Side-chain changes in a nanobody designed against an ACT domain-containing protein

Target, a Hyphomicrobiales protein or possibly one domain of it: MTNLAQPFVLTLTCDDRAGIVAAVTSQLHVLDTNIVESNQYWDRATNCFFMRIAFTPSGETSADRIERGLAPVLGQFEMQGRLIDCRKVTS

Starting nanobody: QVQLQESGGGLVQAGGSLRLSCAVSGITASDLNHYWYRQAPGKQRELVAIIDGDGGKQYADSAKGRFTISRDNTKNTVYLQMDNLKPEDTAVYYCNAGRGLQGYWGQGTQVTVSS

A model of the two together, with the target as the first chain:
């Protein structure tokens, strides 16, 4: 009886610039996801931006579909990222 | 260590063709999704093409019908064939590869299309 859905977790890093949060969250909306938790940190001394988002999909999707859907935003801001599918962490 | 190295850029006249290569070392290329991006001076880096681990392909509207992404598993290399090139295609082209958005970037190769 372990049917509770686990979220995806996305972490992102890049140099800080205007519009990162809006672009990321807008694209997640296009992908029909529901944001559960969002944390951002900006290190002013190094101008590094960090973001962690936990979200659940509204319907069937895969980590691969989400990764491909985020590719334009990752390019736009020259980001590095990691997407973890918490629904299937061990398989 | 995983490394990506682009090559095949250069100067070409409009209407011409180039084939870009992205040599992958340190990991099997078919285990990753591969992306081609480009960045023109003063513009944001934009996605051009995707090839996934199963060989599925996607293209940006600006590339459809002119560009073809492919992978040669025996050479562990991803290609971007660019045909009917236009001056608007002038940019630095980057390959990127990732699993779960964990990405590796190459250093880029310059493509210049003269009119």
């Amino acid at each position: 009886m372990t049917n509770l859905a686990q979220p995806f977790v996305l972490t992102l890093t890049c140099d800080d610039r205007a519009g990162i949060v809006a672009a990321v969250t807008s694209q997640l909306h296009v992908l029909d996801t529901n944001i559960v938790e969002s944390n951002q940190y900006w290190d002013r001394a190094t101008n590094c931006f960090f973001m962690r988002i936990a979200f659940t999909p509204s319907g069937e999707t895969s980590a691969d579909r989400i990764e491909r859907g985020l590719a334009p935003v990752l390019g736009q801001f020259e980001m590095q990222g990691r997407l973890i599918d918490c629904r299937k962490v061990t398989s | 260590q995983v490394q990506l190295q682009e090559s095949g850029g250069g100067l070409v006249q409009a209407g011409g063709s180039l084939r870009l290569s992205c040599a992958v070392s340190g990991i099997t290329a078919s285990d990753l999704n591969h992306y081609w991006y480009r960045q023109a001076p003063g513009k944001q880096r934009e996605l051009v093409a995707i090839i996934d681990g199963d060989g599925g392909k996607q293209y940006a509207d600006s590339a459809k019908g002119r560009f073809t992404i492919s992978r040669d598993n025996t050479k562990n290399t991803v290609y971007l064939q660019m045909d009917n090139l236009k001056p608007e295609d002038t940019a630095v082209y980057y390959c990127n590869a990732g699993r779960g958005l964990q990405g590796y970037w190459g250093q880029g190769t310059q493509v210049t299309v003269s009119s």

Numbering is sequential along each chain and follows no antibody scheme. The site combines a helical stretch of the target, D64 to Q76, with strand residues L10, L12 and Q80 to L83. The nanobody's CDR1, CDR2 and framework lie along the helical part, while CDR3 reaches the strand. All structures and outcomes here are computed, not measured, and real binding may differ. Each variant is built on and compared with the template, the best design up to that point.

The first change, Y35->V, replaces a CDR1 tyrosine that hydrogen-bonds to target E67 and rests against E67 and A71. It is expected to reduce affinity. No reliable complex is predicted, perhaps because valine is short and has no hydroxyl.

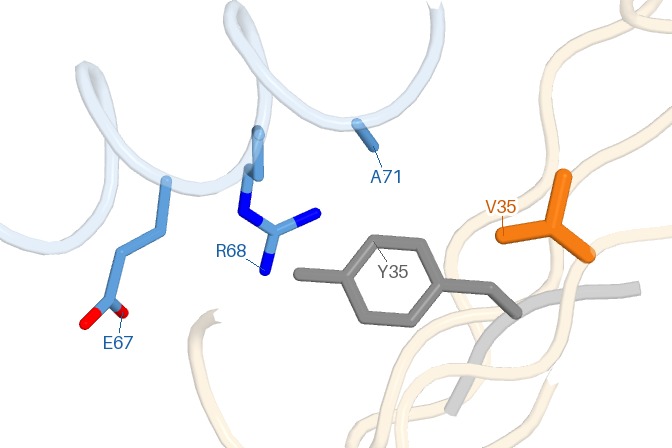
Y35->V near target E67, R68 and A71, with the old side chain gray, the new one orange and target residues blue. Each close-up shows one of several predicted models, with close polar atoms joined by dashes; only those that persist from model to model count as bonds in the text.

Y35->H puts a smaller ring at the same contact with target E67 and A71. This variant is expected to be a weaker binder, and its placement is also uncertain. Histidine can donate a hydrogen bond but may lack tyrosine's reach.

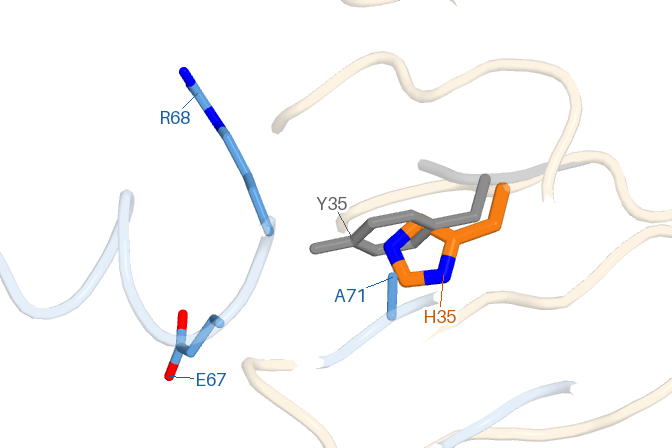
Y35->H beside target E67, R68 and A71.

L101->Y alters a CDR3 leucine that lies against target E67, L74 and G81 to L83 and bonds to E67 through its backbone. The change is expected to enhance affinity, and the variant becomes the template. Tyrosine packs only against target R82, and binder Y35 loses its packing on E67. However, binder Q58 gains a hydrogen bond to target R68, and binder R99 a salt bridge to target D64, so the benefit may be indirect.

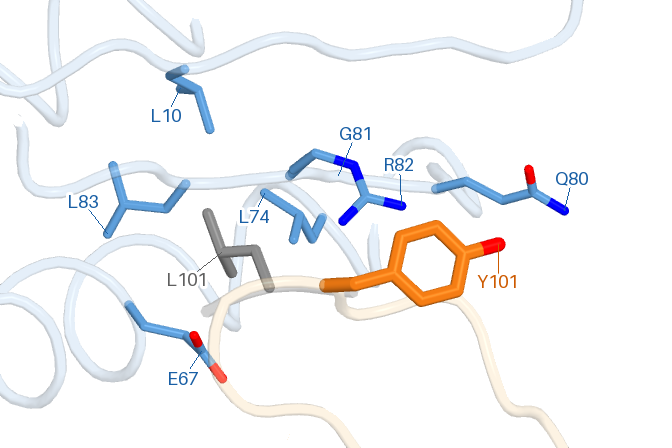
L101->Y with target L10, E67, L74 and Q80 to L83.

In G98->H/Q102->K/G103->T, the two glycines graze target E67 and Q80, respectively, while the glutamine touches target L74 and pairs with the G81 backbone. A much weaker binder is expected. The model finds no dependable arrangement, and the three effects cannot be separated.

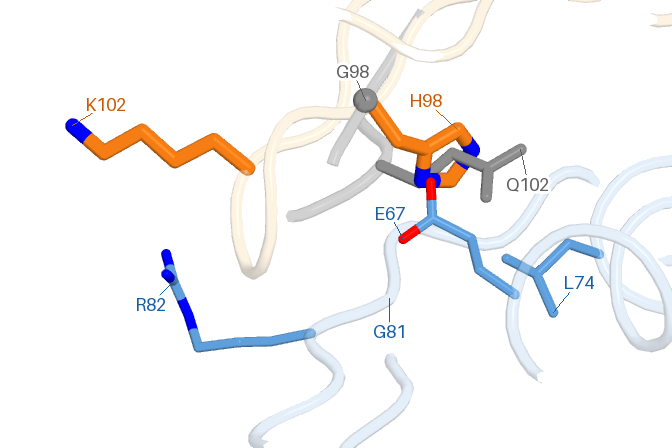
Q102->K and G98->H laid onto the template's pose, with target E67, L74, G81 and R82.

G98->D adds an acid where glycine just reaches target E67. It is expected to reduce affinity sharply and yields no trustworthy complex. Charge repulsion is conceivable, but so is simple crowding in this version of the loop.

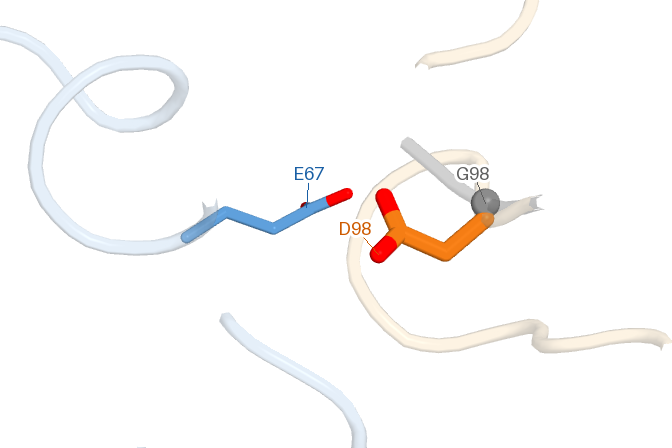
G98->D laid onto the template's pose, beside target E67.

Y101->W/Q102->S/G103->N replaces residues that touch target R82, L74 and G81, and (faintly) Q80, respectively. The variant is inferior by the score. Tryptophan nevertheless contacts target L10, L12, E67, L70, L74 and G81, serine keeps the G81 backbone bond and adds a bond to R82, and asparagine meets L74. These richer contacts do not explain the outcome.

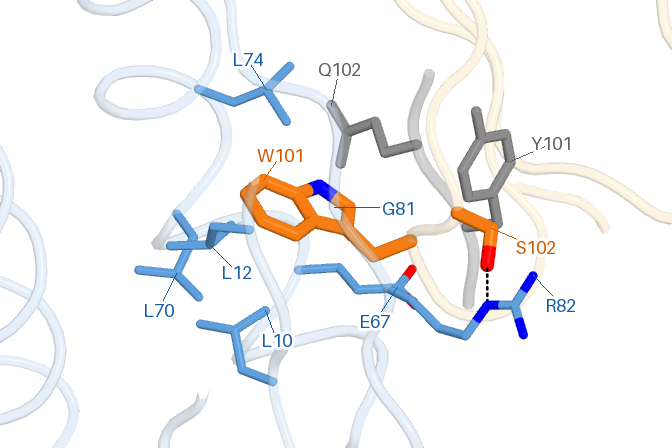
Y101->W and Q102->S among target L10, L12, E67, L70, L74, G81 and R82.

G100->N replaces a glycine whose backbone bonds to target E67 and to the L83 main chain. Predicted affinity falls steeply, and the binding mode is unresolved. Glycine allows unusual backbone angles, which this template may rely on.

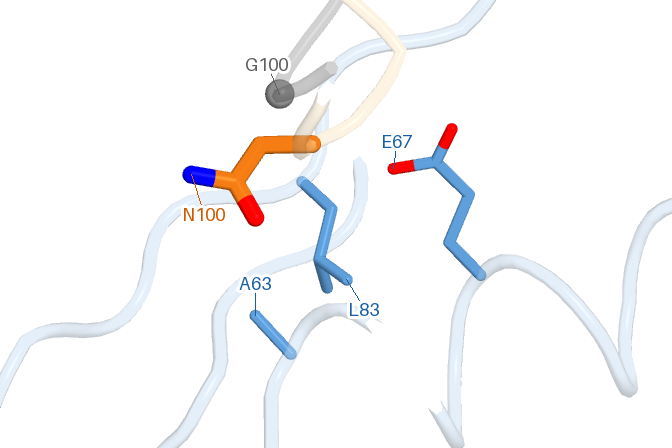
G100->N near target A63, E67 and L83.

G98->A adds only a methyl group at the light contact with target E67. It too is expected to be a far weaker binder, with no settled placement. That so small a neutral group is disruptive points to space or loop shape more than charge.

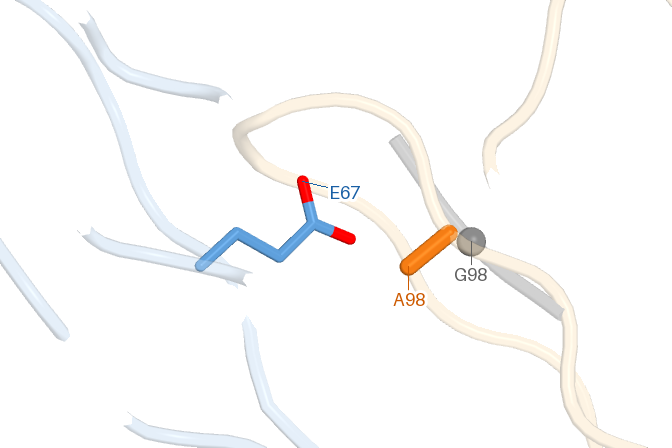
G98->A beside target E67.

Y101->Q exchanges the ring lying against target R82 for a flexible amide. The change is expected to reduce affinity greatly. No credible complex emerges, suggesting that the position needs a bulkier or less polar side chain.

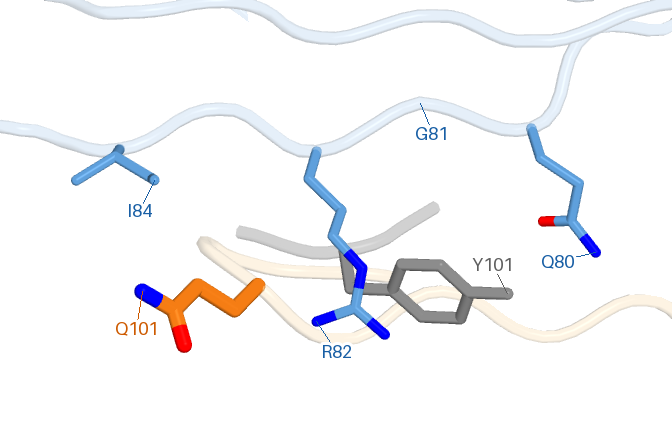
Y101->Q with target Q80, G81, R82 and I84.

G98->N introduces a neutral amide at the glycine grazing target E67. The variant is far inferior by the score and cannot be placed with confidence. This template seems to tolerate little but glycine here.

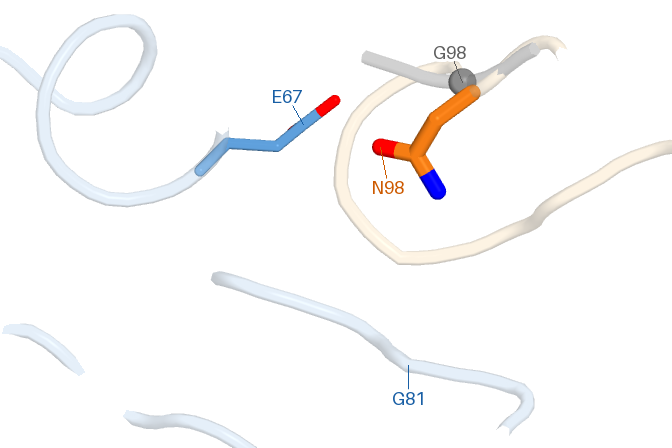
G98->N laid onto the template's pose, with target E67 and G81.

G103->Q lengthens a residue that only brushes target Q80. A large loss of affinity is expected. The predicted complex is unreliable, possibly because the present loop shape needs this glycine as well.

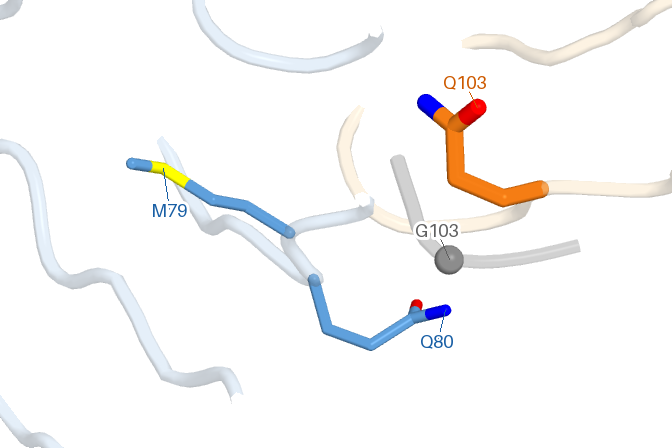
G103->Q near target M79 and Q80.

R99->H/G100->Y/Y101->H alters the salt bridge to target D64, the residue bonded to target E67 and L83, and the ring on target R82. The combination is expected to be a weaker binder. H99 hardly reaches target E67, Y100 lies on A63 and D64, and both Y100 and H101 pair with the L83 backbone. The backbone bond to target G81 moves from binder Q102 to G103. The lost salt bridge or the shifted pairing may contribute, but neither is isolated.

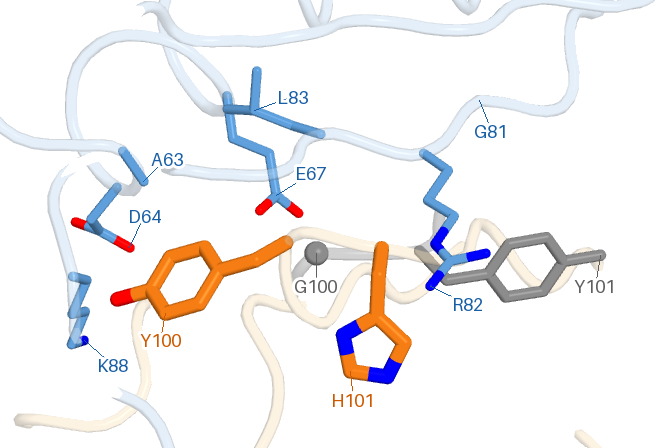
G100->Y and Y101->H with target A63, D64, E67, G81 to L83 and K88.

D52->T/G100->N/G103->Q changes a CDR2 aspartate salt-bridged to target R68, the glycine bonded to target E67 and L83, and the glycine near target Q80. Together these are expected to enhance affinity, and all are carried into the template. T52 rests on target R68, N100 makes only glancing contacts, and Q103 lies against target Q80 and bonds to it through the backbone. Binder Y101 now reaches target L10, L70 and L74 and hydrogen-bonds to the E67 backbone. The bond from binder Y35 to target E67 and the R99 salt bridge are lost. Both glycine changes were unfavorable alone, so the combination probably supports a different loop arrangement that seats Y101 more deeply. No single change can be credited.

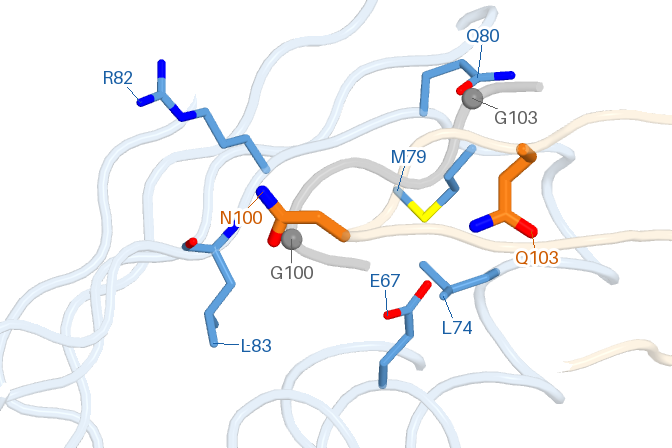
G100->N and G103->Q with target E67, L74, M79, Q80, R82 and L83.

G53->T/Q58->D/Y101->L involves a glycine with no persistent target contact, a glutamine now just brushing target R68, and the tyrosine seated between helix and strand. The expected result is a much weaker binder. Neither T53 nor D58 holds a contact. Leucine keeps most of the packing but loses target L70 and the bonds to E67. That loss is a plausible cause, although the CDR2 changes may share responsibility.

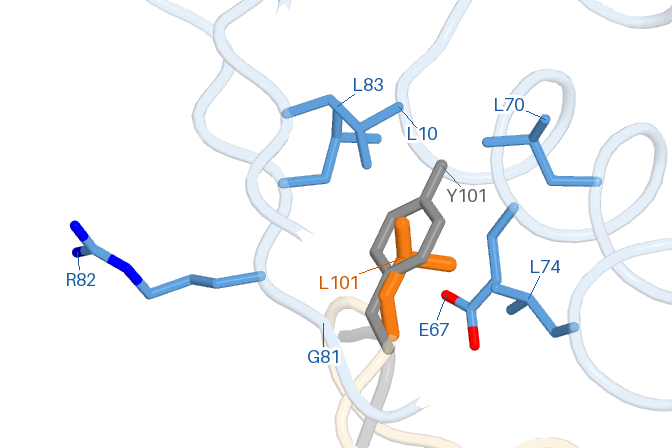
Y101->L among target L10, E67, L70, L74 and G81 to L83.

G98->N is now applied to the current template, where the glycine still only skims target E67. Here it is expected to enhance affinity, and it is retained. N98 packs against target E67, and binder N33 and Y35 regain hydrogen bonds to that glutamate. Binder T52 leaves target R68, and Y101 gives up the bond from its own backbone to E67. The same change was strongly unfavorable earlier, so the intervening changes have probably made room for it.

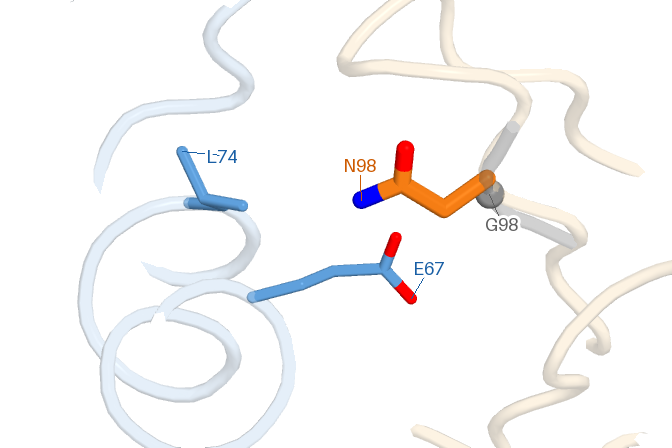
G98->N with target E67 and L74.

Q102->Y replaces a glutamine now in only marginal contact with target Q80 and G81. Expected affinity is essentially unchanged, and the template is kept. Tyrosine touches the same residues just as lightly, suggesting that this side chain contributes little.

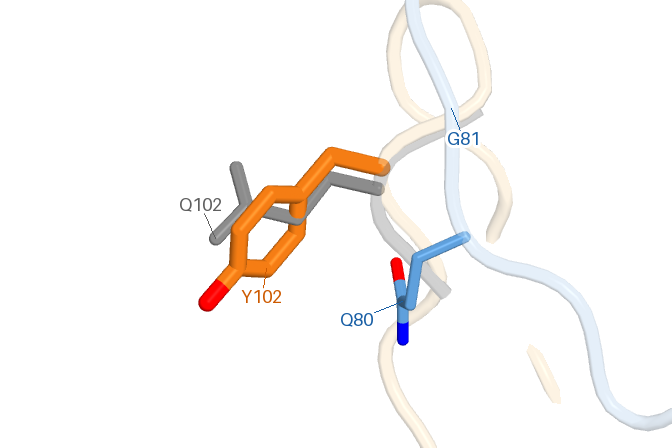
Q102->Y beside target Q80 and G81.

The best design overall carries D52->T/G98->N/G100->N/L101->Y/G103->Q. Its interface is modelled with confidence, and it is expected to be a far stronger binder than the starting nanobody.

Final sequence: QVQLQESGGGLVQAGGSLRLSCAVSGITASDLNHYWYRQAPGKQRELVAIITGDGGKQYADSAKGRFTISRDNTKNTVYLQMDNLKPEDTAVYYCNANRNYQQYWGQGTQVTVSS

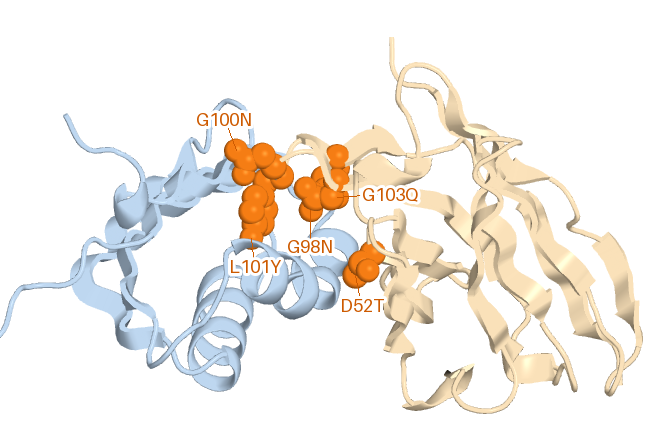
The final complex, with the target pale blue, the nanobody pale orange and side chains that differ from the start as orange spheres.

For this target, the predictions favor a tyrosine at binder position 101, covering target L10, L70 and L74 while bonding to the backbones of E67 and G81. They favor neutral hydrogen-bonding groups around target E67, supplied by binder N33 and Y35, with N98 packed alongside. Binder N100 and Q103 hold the target strand at L83 and Q80. Along the helical face, binder Y37 and L47 cover target A71, and I50 and Q58 meet R68. Binder Q44 bonds to target Q76, and R45 pairs with E78. These framework contacts were not varied.

The predictions disfavor valine or histidine at binder position 35 and glutamine at 101, while position 102 accepts glutamine or tyrosine. They also disfavor replacing the CDR3 glycines one at a time in the early loop. N100 and Q103 are favored only together and alongside T52, and N98 only once those are in place.